Biochemist: The target is the DUF1828 domain-containing protein from Companilactobacillus mishanensis, and the binder is a minibinder. The two sequences are these.
Target: MDEPEYLVFPFEIKDFGKIKMRLIRNKGMVTLSDEGKVQMYVKNNDISQSVISHFLEKYKVKQHGKELFVIVPENELKMAKDRLLQAILGILVN
Starting binder: RKKKIIIYFSEKEARKFVEEFKKDPEKFKKNQKERYKKIKEENDEKVAEDIYILFMILDAFFEQLIKGEAEIIVVQ

The two are predicted to dock like this:
Amino acid sequence: MDEPEYLVFPFEIKDFGKIKMRLIRNKGMVTLSDEGKVQMYVKNNDISQSVISHFLEKYKVKQHGKELFVIVPENELKMAKDRLLQAILGILVN
Amino acid sequence: RKKKIIIYFSEKEARKFVEEFKKDPEKFKKNQKERYKKIKEENDEKVAEDIYILFMILDAFFEQLIKGEAEIIVVQ
Repeated sequence: MDEPEYLVFPFEIKDFGKIKMRLIRNKGMVTLSDEGKVQMYVKNNDISQSVISHFLEKYKVKQHGKELFVIVPENELKMAKDRLLQAILGILVN
Repeated sequence: RKKKIIIYFSEKEARKFVEEFKKDPEKFKKNQKERYKKIKEENDEKVAEDIYILFMILDAFFEQLIKGEAEIIVVQ
């Protein structure tokens, strides 16, 4: 049972698509990840990395390679979902 | 050039809020936190979450929406 688990939001932005978050559960912690989709969009649209950095710092979102993610205890999943979504939306405005 | 945000949740409240936003964006933004609190009290959790997401979208794209550089399309 190694099927990927996703949170899918009921809206999309043209030229980006639907916003999806990979959900990974491990030992009471959860990880929400954009799987690198935002950075790919940023590169394809020549958006400044300073814009990305601003929103990652504002919403406490981490980056590894192209991947944007948050790691929190399972009971904080709802707040982490909101933080990552807000960061993504802020970046996509540009 | 124009960003299109397509919203799939079909609650009549979502259409109502988009129209209220269009009429007076500054007033809508000013009352947003209190408006969400009331919605959370009056609706089940899934409906309230969808409306909260709508409010996050309106807030994030506020400047582009009022300048006509973005638009929201609500789909059934």
Structures and binding outcomes alike are computed estimates, and none has been measured. The first mutant has lysine in place of Glu49 and valine in place of Ile53, both on the binder's third helix. What does the pair do to the strength of the complex?

Structural biologist: It's predicted to weaken it, so the parent sequence, meaning the best design so far, stays as it was. In the parent, the binder's Glu49 forms a salt bridge with the target's Lys81, and Ile53 packs on the target's Phe9 and Phe11. Lys49 has no lasting contact, while Val53 still reaches both phenylalanines and adds Leu85. A likely reason is charge: lysine can't pair with Lys81. The smaller valine may contribute too.

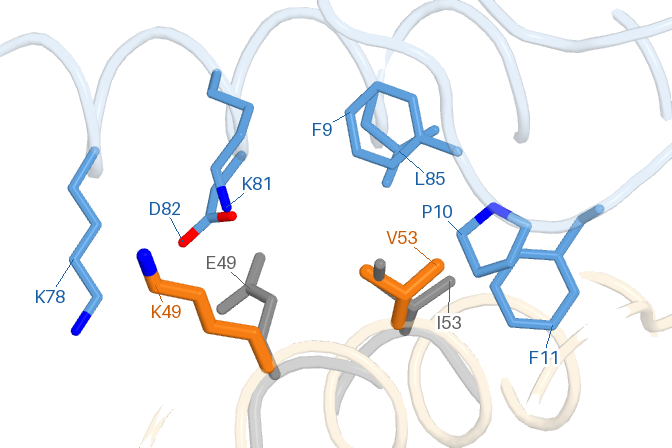
Close-up of lysine in place of Glu49 and valine in place of Ile53, with target residues Phe9, Phe11, Lys81 and Leu85 among those drawn. Throughout, dashed lines are the polar contacts of just the one model drawn; the discussion ignores those that don't recur across predictions.

Biochemist: Next, three edits on helix 3: glutamine in place of Glu45, arginine in place of Glu49 and glutamine in place of Met56. Is this mutant a stronger binder?

Structural biologist: No, it's predicted to be a much weaker one, and the parent is kept. The model doesn't settle on a reliable placement, so the new contacts can't be read. In the parent, Glu45 touches nothing on the target, Glu49 pairs with Lys81, and Met56 packs on the target's Leu85 and Gln86. Arg49 would put positive charge near Lys81, and Gln56 is more polar than methionine. Either could hurt, and the trial doesn't separate them.

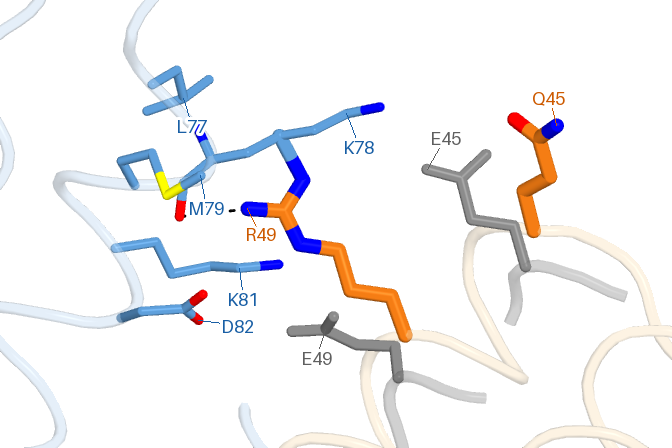
Close-up of arginine in place of Glu49 and glutamine in place of Glu45, with target residues Lys78, Lys81 and Asp82 among those drawn.

Biochemist: Now methionine in place of Phe9, in a binder loop, with glutamine in place of Glu45 and isoleucine in place of Glu49. What does that do to binding?

Structural biologist: It weakens binding by a wide margin, according to the prediction, so the parent holds. Phe9 packs on the target's Pro10, and Met9 makes no steady contact. Ile49 only grazes Lys81, where Glu49 had a salt bridge. The neighboring Tyr8 also loses its packing on the target's Glu12. The likely cost is an aromatic contact and a charge pair lost together, in unknown shares.

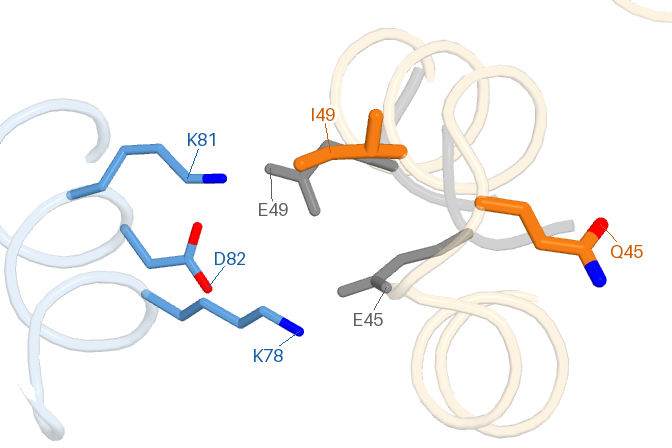
Close-up of isoleucine in place of Glu49 and glutamine in place of Glu45, with target residues Lys78, Lys81 and Asp82.

Biochemist: Say we engineer two neighboring loop edits into the binder: proline in place of Tyr8 and methionine in place of Phe9. Gain, loss, or no real change in binding?

Structural biologist: Loss, by the prediction, and the parent remains. Tyr8 does a lot here: it pairs backbone to backbone with the target's Pro10, packs on Pro10, Phe11 and Glu12, and hydrogen-bonds to Glu12. Pro8 keeps only the packing on Pro10. Met9 again finds no steady contact, though the binder's Ile53 picks up Pro10. Proline is a poor residue for backbone pairing, which probably accounts for part of the loss.

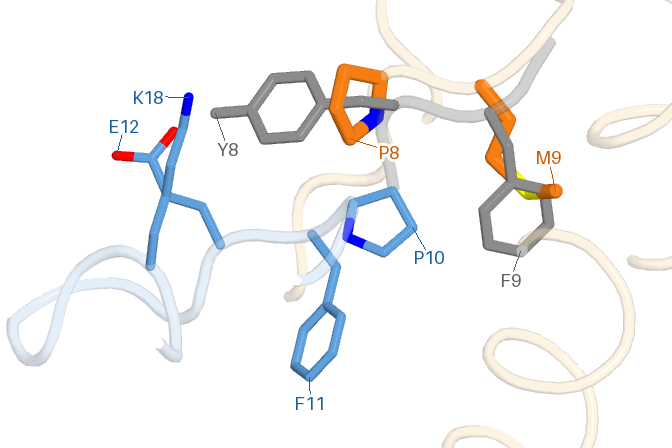
Close-up of proline in place of Tyr8 and methionine in place of Phe9, with target residues Pro10, Phe11, Glu12 and Lys18.

Biochemist: The next mutant has glutamic acid in place of Lys4 on the first strand, glutamine in place of Tyr8, and aspartic acid in place of Ala60 on helix 3. Describe the binding consequence.

Structural biologist: Decline, and a steep one in the prediction, so the parent is unchanged. No trustworthy pose comes out, which leaves only the old contacts to reason from. Lys4 pairs through its backbone with the target's Lys14, Tyr8 holds the stretch from Pro10 to Glu12, and Ala60 packs on the target's Leu89. Asp60 would set a charge against that greasy leucine, a plausible problem, but the three edits can't be told apart.

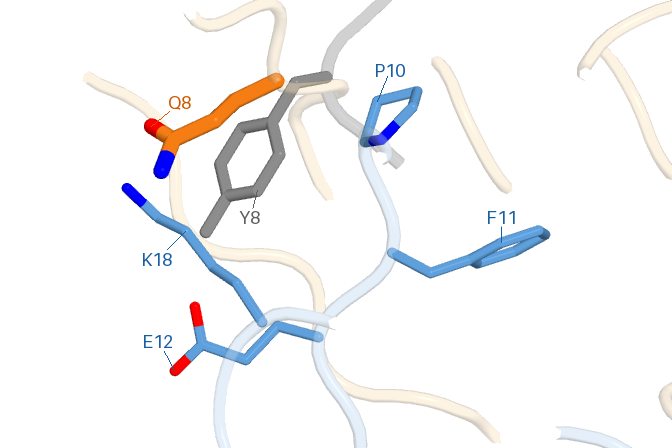
Close-up of glutamine in place of Tyr8, with target residues Pro10, Phe11, Glu12 and Lys18.

Biochemist: Two more on helix 3: glutamine in place of Glu49 and tyrosine in place of Phe61. Is this mutant worse at binding than the parent sequence?

Structural biologist: Yes, predicted worse, and the parent stays. Gln49 makes only slight contact with the target's Lys78 and Lys81, and the salt bridge is gone. Phe61 packs on the target's Ile13, Leu92 and Val93; Tyr61 keeps Ile13 and Val93 but loses Leu92. Losing the negative charge at 49 is one likely cause, and tyrosine's added polarity in a greasy patch may be another.

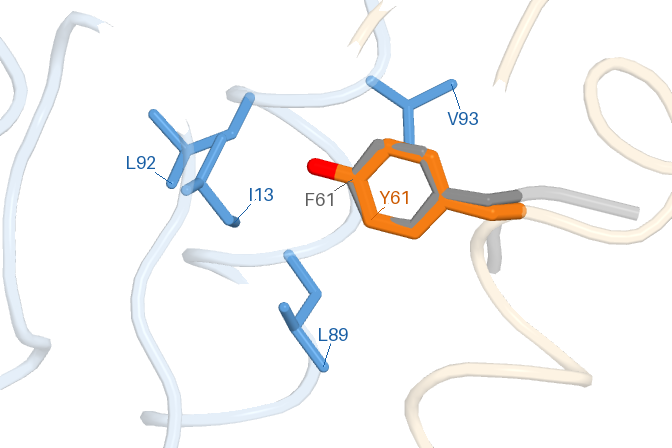
Close-up of tyrosine in place of Phe61, with target residues Ile13, Leu89, Leu92 and Val93.

Biochemist: What does alanine in place of Glu45, together with aspartic acid in place of Glu49, do to the strength of the complex?

Structural biologist: Nothing notable; the predicted strength is about the same, and the parent is retained. Neither Glu45 nor Ala45 touches the target. Asp49 is still acidic and forms salt bridges with both Lys78 and Lys81, while Ile53 gains a contact with Leu85. Keeping the negative charge at 49 probably explains why so little changes.

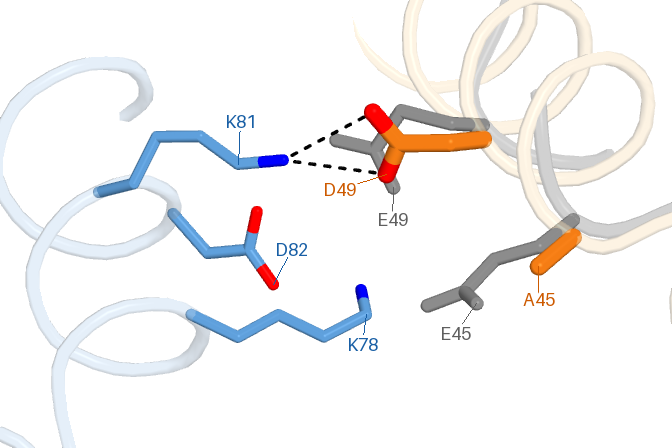
Close-up of aspartic acid in place of Glu49 and alanine in place of Glu45, with target residues Lys78, Lys81 and Asp82.

Biochemist: Then arginine in place of Lys3 on strand 1, serine in place of Phe9 in the loop, and methionine in place of Gln64 on helix 3. Is this mutant a stronger binder?

Structural biologist: No, the prediction makes it far weaker, and the parent carries on. The modelled placement is too uncertain to interpret. In the parent, the side chains of Lys3 and Gln64 hydrogen-bond to the backbone of the target's Leu92 and Val93 respectively, and Phe9 packs on Pro10. Ser9 is too small to replace that aromatic surface, which may matter, but the blame can't be divided.

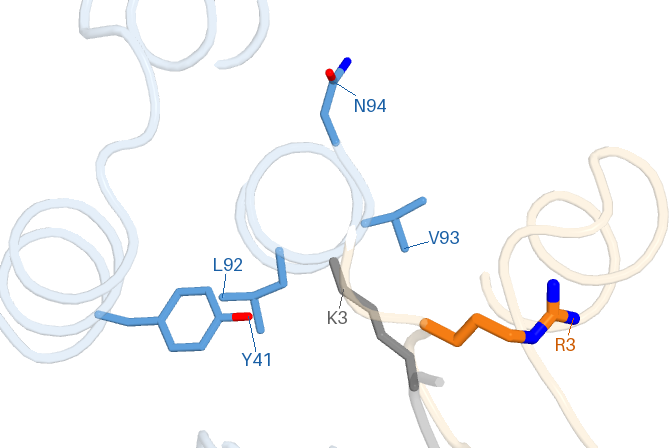
Close-up of arginine in place of Lys3, with target residues Tyr41, Leu92, Val93 and Asn94.

Biochemist: What does leucine in place of Ile7, on strand 1, with threonine in place of Ile57, on helix 3, do to binding?

Structural biologist: It weakens binding severely, in the model's estimate, so the parent survives. Ile7 has only marginal contact with the target, whereas Ile57 packs on Phe11. The mutant's own pose is unreliable. Threonine is smaller and more polar than isoleucine, so a poorer fit against Phe11 is a reasonable suspicion, not a demonstrated cause.

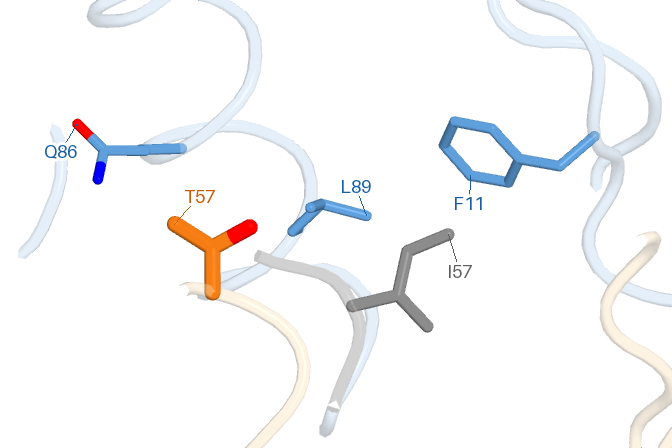
Close-up of threonine in place of Ile57, laid onto the earlier design's pose, with target residues Phe11, Gln86 and Leu89.

Biochemist: Say we engineer a single edit into strand 1: isoleucine in place of Lys4. Gain, loss, or no real change?

Structural biologist: Gain, as predicted, and this mutant becomes the new parent sequence. Lys4 sits against the target's Lys14, two positive charges close together. Ile4 keeps the backbone pairing and the packing on Lys14 without that clash of charge, which likely explains the improvement. Ile6 does lose its packing on Glu12. With only one edit, the effect belongs to position 4.

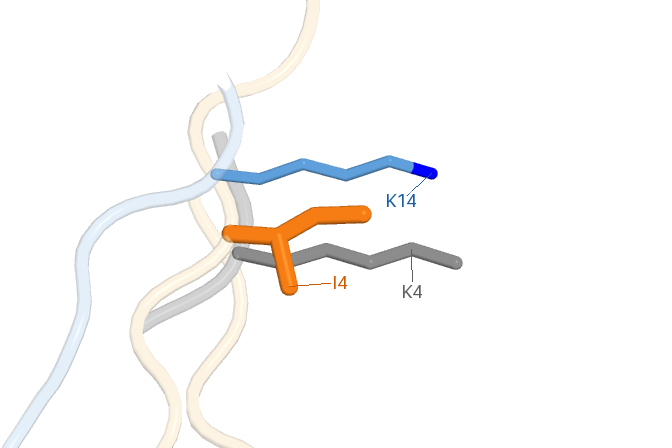
Close-up of isoleucine in place of Lys4, with target residue Lys14.

Biochemist: On that new parent, take proline in place of Tyr8 and lysine in place of Glu41, which is on helix 2. Describe the binding consequence.

Structural biologist: Decline, in the prediction, and the Ile4 parent stands. Tyr8 now touches the target's Lys18 as well as its earlier partners, and Pro8 again keeps only Pro10. Ile53 gains Pro10, as it did before. Position 41 has no target contact with either residue. The lost tyrosine contacts are the likelier reason, though Lys41 isn't cleared.

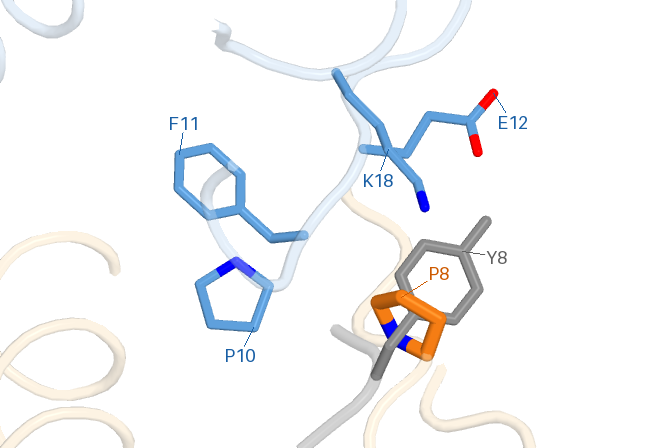
Close-up of proline in place of Tyr8, with target residues Pro10, Phe11, Glu12 and Lys18.

Biochemist: Is the mutant with glutamine in place of Ile4 and histidine in place of Met56 worse at binding than the parent sequence?

Structural biologist: Yes, it's predicted to be worse, so the parent isn't replaced. Gln4 keeps both the backbone pairing and the packing on Lys14. His56 holds on to Gln86 but loses Leu85, which Met56 covered. Swapping a flexible greasy side chain for a more polar one probably costs something there, and Gln4 may add to it.

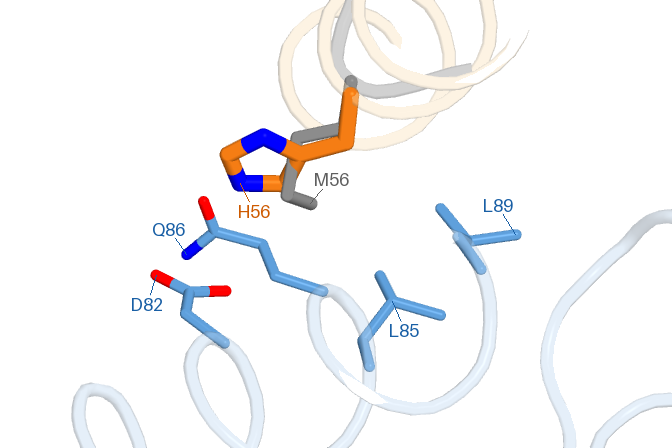
Close-up of histidine in place of Met56, with target residues Asp82, Leu85, Gln86 and Leu89.

Biochemist: Next, valine in place of Ile4 and glycine in place of Ile7, both on strand 1, with lysine in place of Ile53 on helix 3. What does this do to the strength of the complex?

Structural biologist: It weakens it greatly, by the computed ranking, and the parent is kept. There's no dependable pose to inspect. Ile53 packs on the target's Phe9 and Phe11, so a charged lysine there looks badly matched. Glycine may also loosen the strand, and the trial can't weigh one against the other.

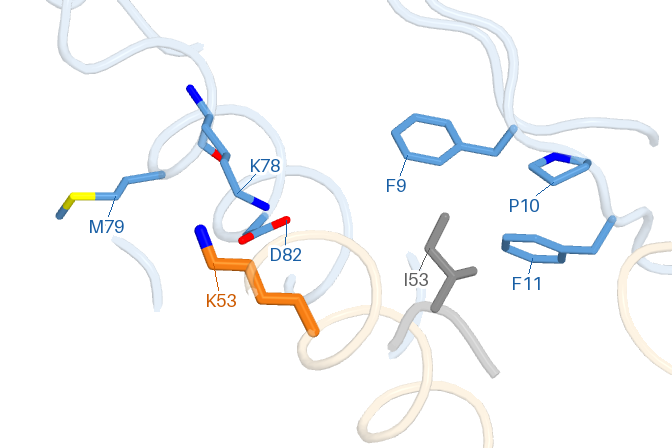
Close-up of lysine in place of Ile53, laid onto the earlier design's pose, with target residues Phe9, Phe11 and Asp82 among those drawn.

Biochemist: Is the mutant with lysine in place of Gln64, near the end of helix 3, and asparagine in place of Gln76, in the tail, a stronger binder?

Structural biologist: Yes, predicted stronger, and it becomes the parent sequence. The contacts don't show why. Gln64 and Lys64 both pack on the target's Val93, and position 76 touches nothing before or after. The gain belongs to the pair.

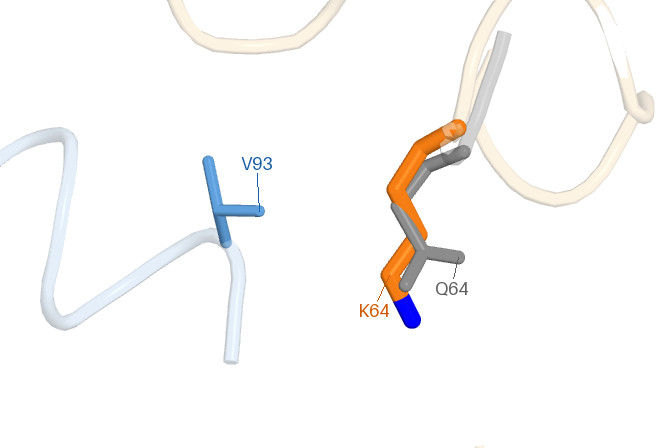
Close-up of lysine in place of Gln64, with target residue Val93.

Biochemist: On top of that, leucine in place of Ile39 and lysine in place of Glu41, both on helix 2. What does that do to binding?

Structural biologist: It weakens binding, according to the prediction, so the Lys64 parent remains. None of the old or new side chains reaches the target, so the interface offers no explanation.

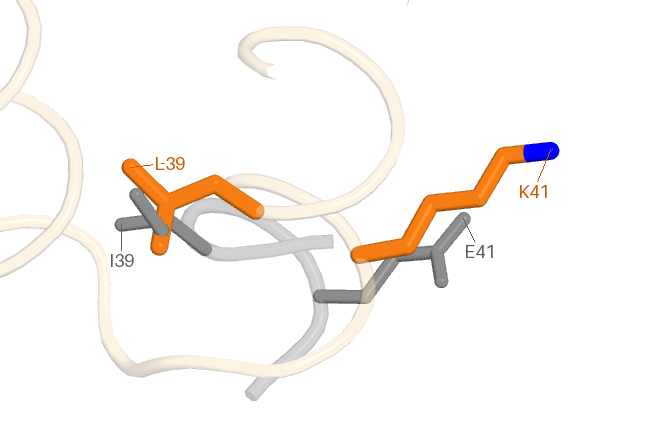
Close-up of leucine in place of Ile39 and lysine in place of Glu41, with no target residue near enough to be drawn.

Biochemist: Say we engineer in glutamic acid in place of Ser10, in the loop, leucine in place of Glu13, on helix 1, and lysine in place of Tyr52, on helix 3. Gain, loss, or no real change?

Structural biologist: Gain, in the prediction, and this mutant is the new parent. Positions 10 and 13 have no target contact before or after. Tyr52 only brushes the target's Asp82, while Lys52 forms a salt bridge with it, despite sitting near Lys78. Met56 also gains contact with Asp82. The new charge pair is a plausible contributor, but the other two edits aren't ruled out.

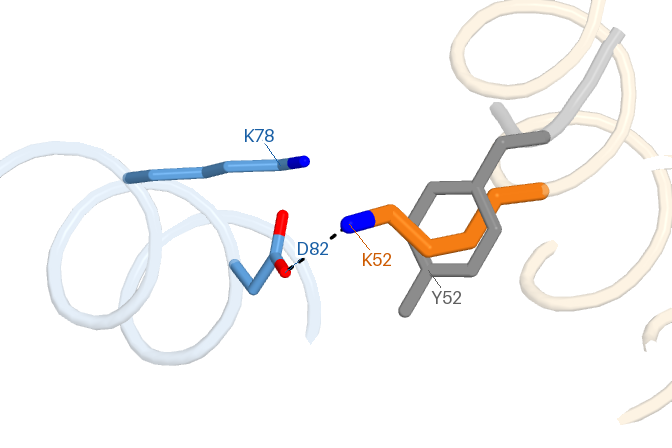
Close-up of lysine in place of Tyr52, with target residues Lys78 and Asp82.

Biochemist: Which sequence stands as the overall best?

Structural biologist: That one. It carries Ile4, Glu10, Leu13, Lys52, Lys64 and Asn76, and it's predicted to bind far better than the starting design.
Final binder: RKKIIIIYFEEKLARKFVEEFKKDPEKFKKNQKERYKKIKEENDEKVAEDIKILFMILDAFFEKLIKGEAEIIVVN

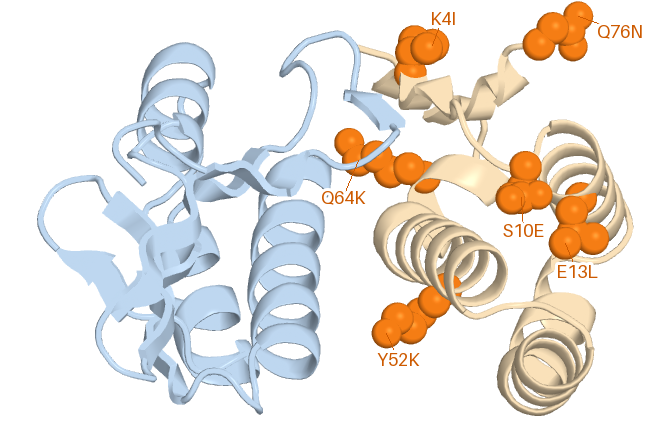
The whole final complex, target in pale blue and binder in pale orange, with the side chains that differ from the start as orange spheres.

Biochemist: So what does this target want from a binder?

Structural biologist: The predictions favor a strand that pairs, through binder residues 4, 6 and 8, with the target's Lys14, Glu12 and Pro10. Position 4 suits an uncharged, greasy isoleucine, the one lesson here that rests on a single edit. Tyr8 and Phe9 look worth keeping: proline or glutamine at 8, and methionine or serine at 9, appear only in losing mutants, though always alongside other edits.

Biochemist: And helix 3?

Structural biologist: It needs greasy side chains at 53, 56, 57 and 61, facing Phe9, Phe11, Ile13, Leu85 and Val93 on the target. Polar or charged replacements there all sit in weaker mutants, again in company. Position 49 wants an acid for Lys81: aspartic acid holds steady, while lysine, arginine, glutamine and isoleucine all come with losses. Lysine at 52, facing Asp82, and at 64, beside Val93, arrives with gains, but neither was tested alone. What to avoid is positive charge facing Lys14 or Lys81, and polar groups against the greasy patch. Lysine at 41 is also best treated with caution, since both mutants carrying it lose without a contact to explain why.